# Changing an antibody's interface with SET domain-containing protein 4

The starting design is an antibody Fv that rests, mainly through its VH loops, on a largely helical face of mammalian SET domain-containing protein 4. All structures and outcomes here are a model's predictions, and none has been measured.

Target, possibly one domain of the protein: MYQVTDSFSYFRNLTFGWDGPSWRLLTALKLLCLEAEEFTCWKKVLLGEIISDTNEKTSLDIAQKICHYFIEETNAVLQKVSHMKDEESALINQLTLVETLWTEELKILQASAEILTSLQTAFT

Starting design: VH: QVQLVQSGAEVKKPGASVKVSCKASGYNSQYLILHWVRQAPGQRLEWMGDIIIFIGPIGYNQKFKGRVTITRDTSASTAYMELSSLRSEDTAVYYCARFLYGTLASWGQGTLVTVSS VL: DIVMTQSPLSLPVTPGEPASISCRSRQSLPSDSSYYYYAWYLQKPGQSPQLLIYKGSNRFSGVPDRFSGSGSGTDFTLKISRVEAEDVGVYYCFQSYKRPFTFGGGTKLEIK

Modelled complex:
Amino acid sequence: MYQVTDSFSYFRNLTFGWDGPSWRLLTALKLLCLEAEEFTCWKKVLLGEIISDTNEKTSLDIAQKICHYFIEETNAVLQKVSHMKDEESALINQLTLVETLWTEELKILQASAEILTSLQTAFT
Amino acid sequence: QVQLVQSGAEVKKPGASVKVSCKASGYNSQYLILHWVRQAPGQRLEWMGDIIIFIGPIGYNQKFKGRVTITRDTSASTAYMELSSLRSEDTAVYYCARFLYGTLASWGQGTLVTVSS
Amino acid sequence: DIVMTQSPLSLPVTPGEPASISCRSRQSLPSDSSYYYYAWYLQKPGQSPQLLIYKGSNRFSGVPDRFSGSGSGTDFTLKISRVEAEDVGVYYCFQSYKRPFTFGGGTKLEIK
């Protein structure tokens, strides 16, 4: 738990926030989603220009999948912590702190997921 | 929570244009999505169009046949709706609203536009 | 355009009694997501609309639990388990599935 939560928790804080996905994450996804004929437009992507509806839709879909992967992982951690609290009365204070931190992380991820859904709706 | 503050009421003559502003505060993100909706006296709400602040306008209700133009000032988190070639039936309260949760979650206070000769 | 039809148009209710408002979309939507894009609003006299229910059945923050939304295919319903005086106003359904987004015609809820 410690190794997984440390690396993913830090990465999640840099990728998704209360105000949506980070600009850097979304820009990286747009670059990765360039079609072969679109590659010459990479500088426009870095400048924030829309190069195609397909690129925008595909990059948002991938960002949403990553966000939901983190939500699933966070829920799994919270479920494990809840079980441990039932069995480990001597660790209740430490486990309550972990639960609080991961509950806040879940709320942040859910806020980003909702913003991503709203953006995806724009391209339907 | 985001708060949306709209410009004040306006009185216009037929054939003129009106430009209503909507300033967002409490949320300073490029992902801000704003919609414009109007309501004529005693009538249903009518969707006009939408904008993502960073990107620009996304779609318009074709009922207005190109008379509506939605713009923004990204640095001020402000959107504008301009309705041209005004007619008496354009008399309505004009709302801006933030799109989130798959719908219009937060609404501005409304701007009454009266079109009379 | 997706036409949204509400019924009833006027709904007088005795305080404490239940109320039910129906909305029907003219066009069929995919069955696995047909009410996902539906929302309910209350517009109290002289006020902006306020969100009650989003994505068909989710109560917005601060909305009392006496309000509930449900749906089946193209038909969906707002229910108020016990109407209170503060519930008076015009209720609107809304679809955000396909542009132009459209509202229902409204249901005026009144206390008898």

Numbering runs sequentially along each chain, without an antibody scheme. Antibody residues are marked VH or VL, and unmarked residues are the target's.

CDR-H1 lies along the target loop around Asp19, with VH Tyr31 reaching across to Leu26, Ile115 and Leu119. CDR-H2 meets Trp23, Ile50, Leu119 and Ala122. CDR-H3 follows the helix from Glu114 to Thr121, and VL Lys55 forms a salt bridge with Glu114. Each candidate is built on the best design so far, called the template, and compared with it.

## VH Tyr27→Met / VL Arg99→Met

VH Tyr27 lies against Asp19 and hydrogen-bonds to its backbone, while VL Arg99 grazes Thr121, Ala122 and Thr124. The result is a large predicted loss, and the template stays. The model cannot place this candidate reliably. Methionine's side chain donates no hydrogen bonds, which may matter at either position.

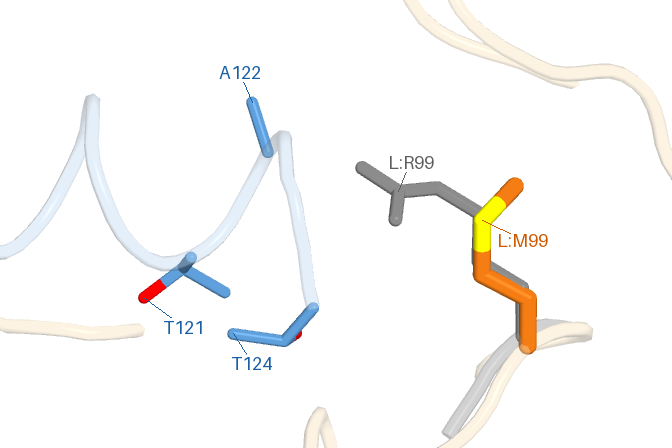
VL Arg99→Met is laid onto the earlier pose, with the old side chain gray, the new one orange, and target Thr121, Ala122 and Thr124 blue. Each close-up shows one of several predicted models, with close polar atoms joined by dashes; the text counts only contacts that most of the models share.

## VH Pro57→Lys

VH Pro57, in CDR-H2, has no lasting contact with the target. Predicted affinity rises sharply, and the candidate becomes the template. The lysine lies against Ile50 and Phe123 and forms a salt bridge with Asp53, while VL Arg99 gains a hydrogen bond to the Thr121 backbone. Lysine probably suits this spot because its hydrocarbon stem covers nonpolar surface while its charged tip reaches an acid.

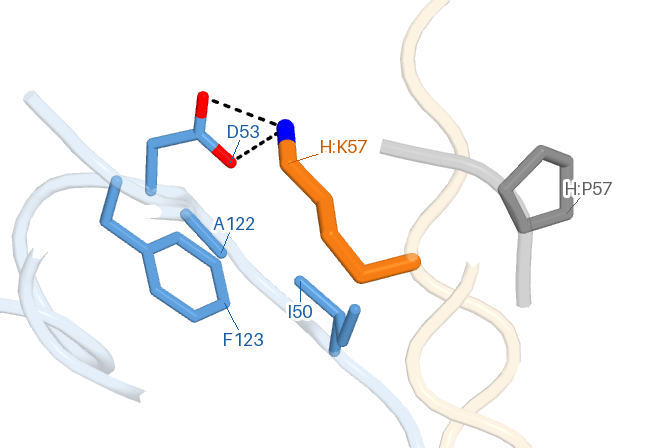
VH Pro57→Lys appears beside target Ile50, Asp53, Ala122 and Phe123, with the old binder laid onto the new pose.

## VH Gln30→Thr / VH Phe54→Tyr

Both old residues, one in CDR-H1 and one in CDR-H2, touch Trp23. The pair is computed to be favorable and is carried forward. VH Tyr54 now reaches Leu26 and Leu119 as well as Trp23, whereas VH Thr30 only brushes Trp23 and VH Ser29 lets go of Asp19. The ring's broader contact may outweigh those losses, though neither change is tested alone.

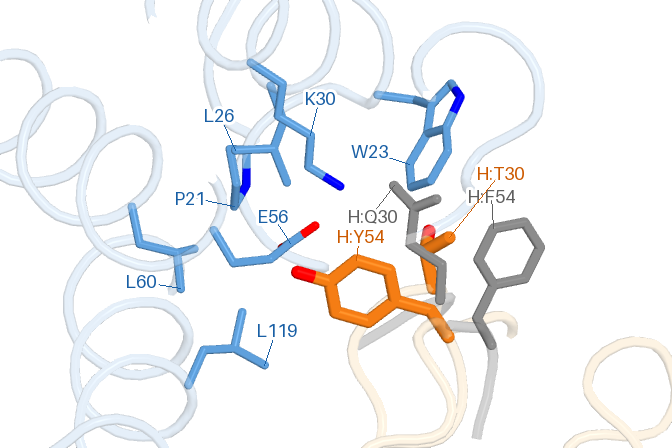
VH Gln30→Thr / VH Phe54→Tyr is shown with target residues including Trp23, Leu26, Glu56 and Leu119.

## VH Thr30→Val / VH Phe99→Thr

VH Thr30 sits at the edge of Trp23, and VH Phe99 in CDR-H3 rests on Ser118. The candidate scores far below the template and is dropped. No dependable binding arrangement emerges. Threonine may be too small and polar to replace a ring against the helix, but the valine could also contribute.

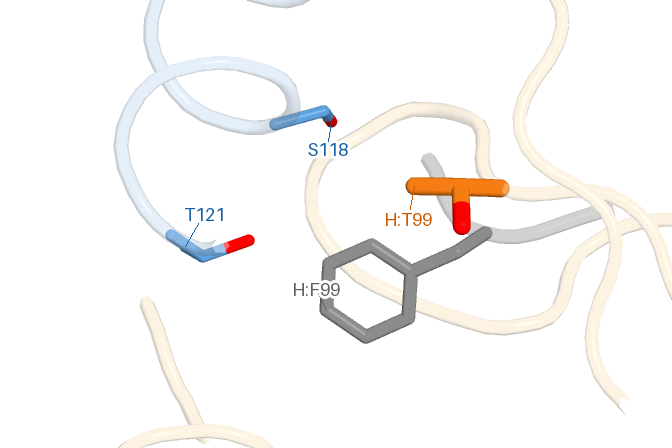
VH Phe99→Thr is shown with target Ser118 and Thr121.

## VH Thr30→Phe / VH Tyr54→Asp

VH Thr30 makes slight contact with Trp23, while VH Tyr54 covers Trp23, Leu26 and Leu119. Predicted affinity falls steeply, so neither change is kept. With the complex left uncertain, the cause can only be inferred. Aspartate would bring a negative charge to a hydrophobic patch near Glu56, and phenylalanine might crowd Trp23.

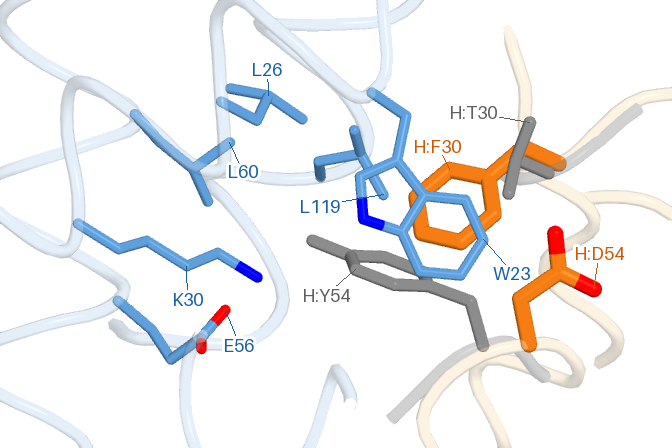
VH Thr30→Phe / VH Tyr54→Asp is shown near target Trp23, Leu26, Glu56 and Leu119.

## VH Ile55→Ser / VH Gly102→Leu

VH Ile55 touches Ile50 and Glu56, and VH Gly102 in CDR-H3 hardly reaches Glu114 and Ser118. This candidate comes out ahead in the prediction and becomes the template. The serine keeps the Ile50 contact, and the leucine settles on Thr117, which VL Tyr35 no longer touches. New hydrogen bonds link VH Tyr54 to Glu56 and the VH Tyr101 backbone to Ser118. The gain could reflect more room around Glu56, better coverage of the helix, or both.

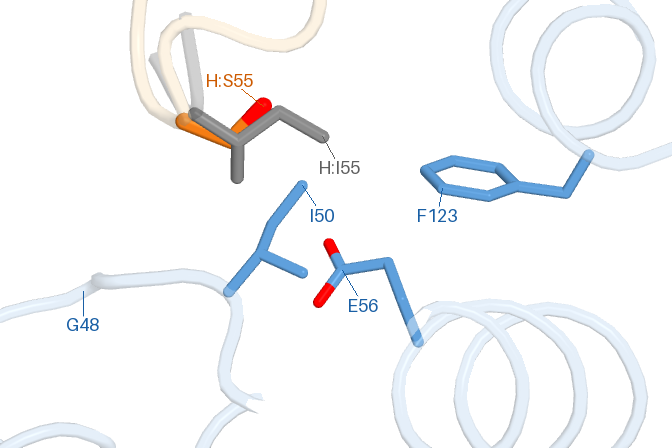
VH Ile55→Ser is shown with target Gly48, Ile50, Glu56 and Phe123.

## VH Leu102→Pro

VH Leu102 lies against Thr117. This single change brings a large predicted loss, and the leucine stays. The model finds no convincing placement. Since earlier templates manage with glycine here, the missing leucine is unlikely to be the whole explanation. Proline restricts the backbone and removes its amide hydrogen, which probably distorts CDR-H3.

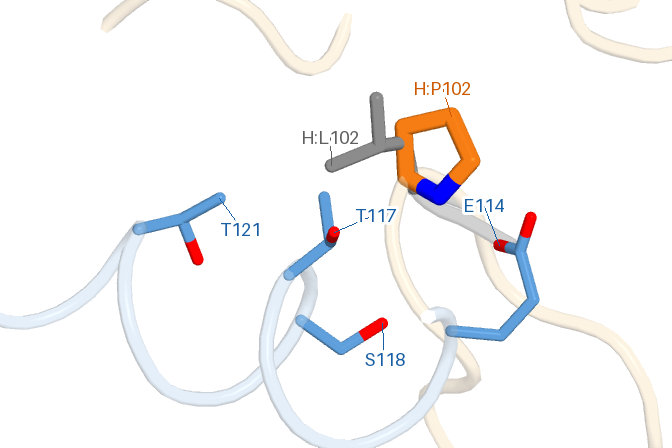
VH Leu102→Pro is laid onto the earlier pose beside target Glu114, Thr117, Ser118 and Thr121.

## VH Ser29→Tyr / VH Tyr31→Phe

VH Ser29 skims Asp19. VH Tyr31 nestles among Gly20, Pro21, Trp23, Leu26, Ile115 and Leu119, and hydrogen-bonds to the Pro21 backbone. The pair is computed to be unfavorable and is set aside. Phenylalanine keeps the same neighbors but loses the hydrogen bond. VH Tyr29 finds no steady partner, and VL Tyr35 returns to Thr117. The missing hydroxyl at VH 31 is a plausible cause, though it is not isolated.

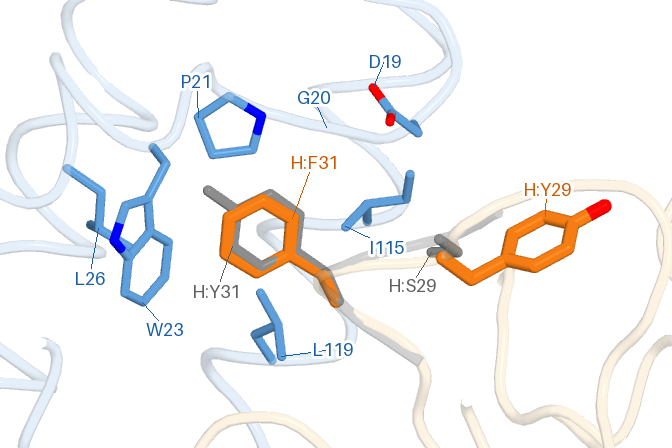
VH Ser29→Tyr / VH Tyr31→Phe is shown with target residues including Asp19, Pro21, Trp23 and Ile115.

## VH Tyr31→Trp / VH Tyr54→Gly

VH Tyr31 fills the pocket beside Pro21, and VH Tyr54 now touches Trp23 and hydrogen-bonds to Glu56. Predicted affinity is about unchanged, and the template stays. Tryptophan preserves the pocket contacts and the bond to Pro21, presumably through its ring NH. Glycine makes no steady contact, while VH Tyr27 regains its bond to the Asp19 backbone. Either the ring at VH 54 is dispensable, or gains elsewhere offset its removal.

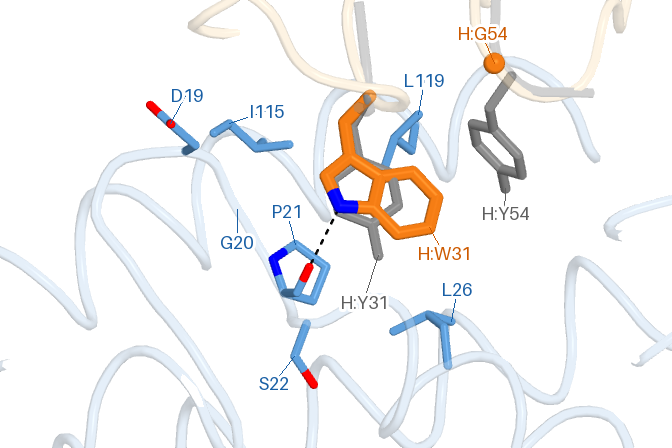
VH Tyr31→Trp / VH Tyr54→Gly is shown with target residues including Asp19, Pro21, Leu26 and Leu119.

## VL Lys98→Gln

VL Lys98, in CDR-L3, has no persistent target contact. The candidate scores about level with the template and is not adopted. Glutamine also stays clear of the target, which likely explains why removing the charge matters so little.

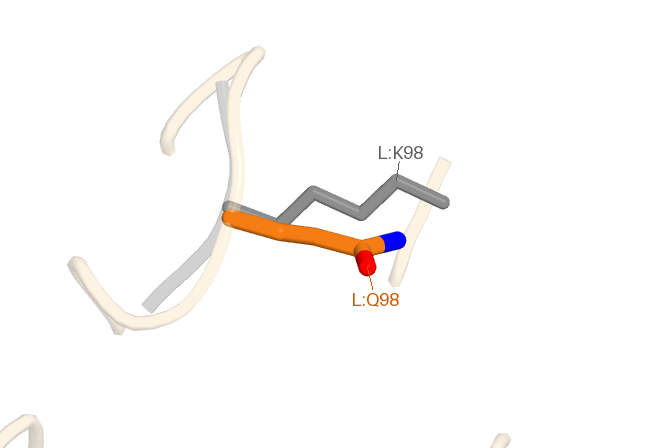
VL Lys98→Gln is shown with no target residue close enough to draw.

## VH Ile33→Val / VH Ile52→Val

VH Ile33 in CDR-H1 touches Ser118 and Leu119, and VH Ile52 in CDR-H2 touches Leu119. Shortening both gives a predicted gain and a new template. VH Val33 keeps its partners, while VH Val52 only grazes Leu119 and Ala122. VL Arg99 adds a hydrogen bond to the Thr124 backbone, and VH Tyr101 loses its bond to Ser118. The antibody may settle a little differently, but the contacts do not clearly explain the gain.

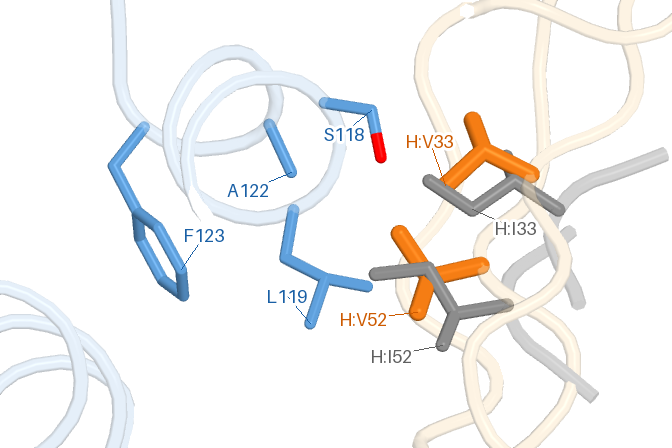
VH Ile33→Val / VH Ile52→Val is shown with target Ser118, Leu119, Ala122 and Phe123.

## VH Tyr27→Phe / VH Ser55→Arg

By now VH Tyr27 only brushes Asp19, and VH Ser55 touches Ile50. The candidate comes out behind in the prediction and is dropped. Yet the arginine contacts Ile50 and Phe123 and forms a salt bridge with Glu56, the phenylalanine reaches Ile115, and VH Asn28 meets Asp19. These additions do not account for a loss. One possibility is that burying and ordering the arginine costs more than its salt bridge returns.

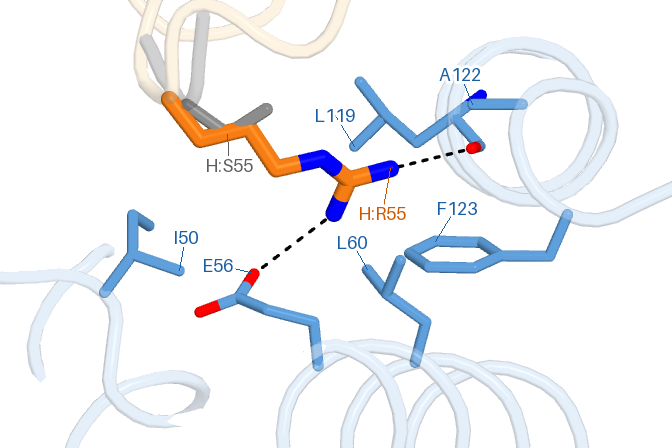
VH Ser55→Arg is shown with target residues including Ile50, Glu56 and Phe123.

## VH Thr30→Arg / VH Phe99→Leu

In this template VH Thr30 rests on Trp23, and VH Phe99 on Ser118 and Thr121. The prediction is essentially a tie, so the template holds. Both replacements keep the same partners. Leucine's showing suggests that VH 99 needs hydrophobic bulk more than an aromatic ring.

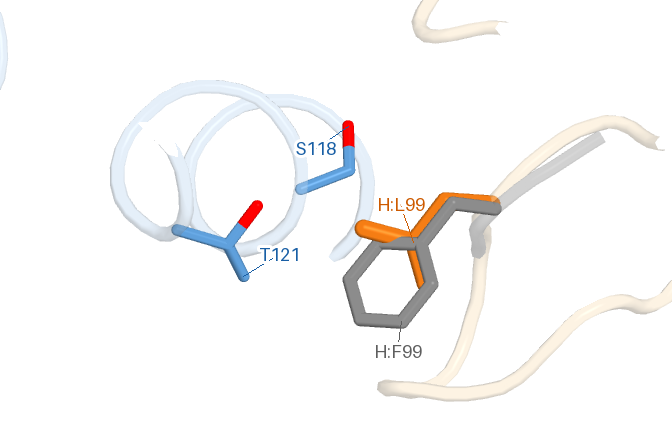
VH Phe99→Leu is shown with target Ser118 and Thr121.

## VH Ser55→Asp / VH Leu102→Ala

VH Ser55 contacts Ile50, and VH Leu102 covers Thr117. The pair is computed to be strongly unfavorable and is discarded. The model settles on no reliable complex. Aspartate may be repelled by nearby Glu56, and alanine would cover less of Thr117, but their shares cannot be separated.

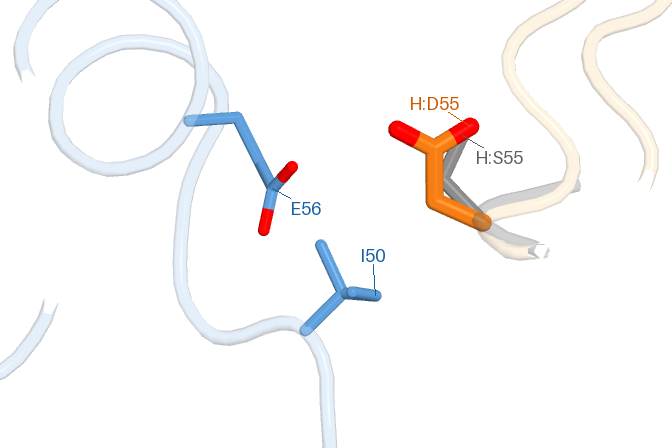
VH Ser55→Asp is laid onto the earlier pose beside target Ile50 and Glu56.

## VH Phe99→Leu / VH Leu100→Ser

VH Phe99 lies on Ser118 and Thr121, and VH Leu100 on Glu114 and Ile115. Predicted affinity falls a long way, and the template stays. The serine loses both partners and merely skims Ser118, while VH Leu99 keeps only Ser118. VH Val33 and VH Tyr101 also lose their packing against the helix, although VH Tyr54 adds contact with Leu26 and Glu56. Because leucine at VH 99 is tolerated in another pairing, the serine is the likelier cause.

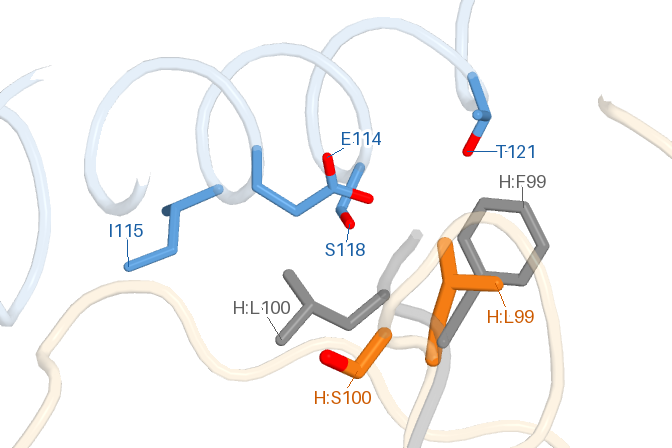
VH Phe99→Leu / VH Leu100→Ser is shown with target Glu114, Ile115, Ser118 and Thr121.

## The final design

The best design carries Gln30→Thr / Ile33→Val / Ile52→Val / Phe54→Tyr / Ile55→Ser / Pro57→Lys / Gly102→Leu, all in VH. It scores far above the start, and its interface is predicted with confidence.

Final design: VH: QVQLVQSGAEVKKPGASVKVSCKASGYNSTYLVLHWVRQAPGQRLEWMGDIVIYSGKIGYNQKFKGRVTITRDTSASTAYMELSSLRSEDTAVYYCARFLYLTLASWGQGTLVTVSS VL: DIVMTQSPLSLPVTPGEPASISCRSRQSLPSDSSYYYYAWYLQKPGQSPQLLIYKGSNRFSGVPDRFSGSGSGTDFTLKISRVEAEDVGVYYCFQSYKRPFTFGGGTKLEIK

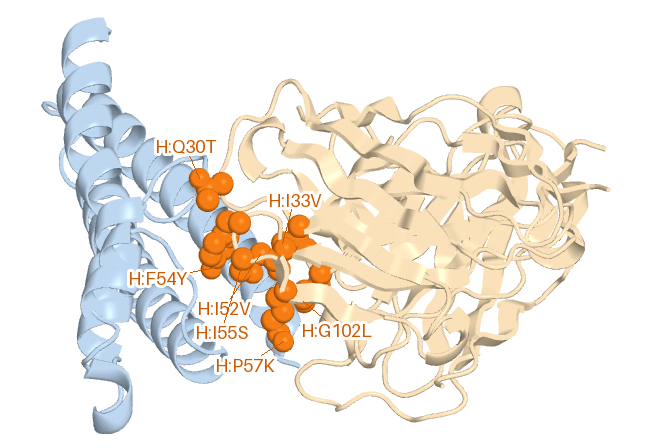
The whole final complex shows the target in pale blue and the binder in pale orange, with side chains that differ from the start as orange spheres.

## What this target wants from a binder

The predictions favor hydrophobic coverage combined with well-placed polar groups. The clearest case is lysine at VH 57, which lies along Phe123 and pairs with Asp53. At VH 31 they favor an aromatic residue that can donate a hydrogen bond to the Pro21 backbone.

Along the helix from Glu114 to Thr121, the favored arrangement has bulky nonpolar residues at VH 99, 100 and 102, with valines at VH 33 and 52. VL Lys55 and VL Arg99 add polar contacts at either end. Near Glu56, the best design has tyrosine at VH 54 and a small, neutral serine at VH 55.

The predictions argue against proline at VH 102. Less certainly, since the evidence comes from paired changes, they also disfavor acids at VH 54 or 55, arginine at VH 55, small polar residues at VH 99 or 100, and replacing VH Tyr27 and VL Arg99 together with methionine.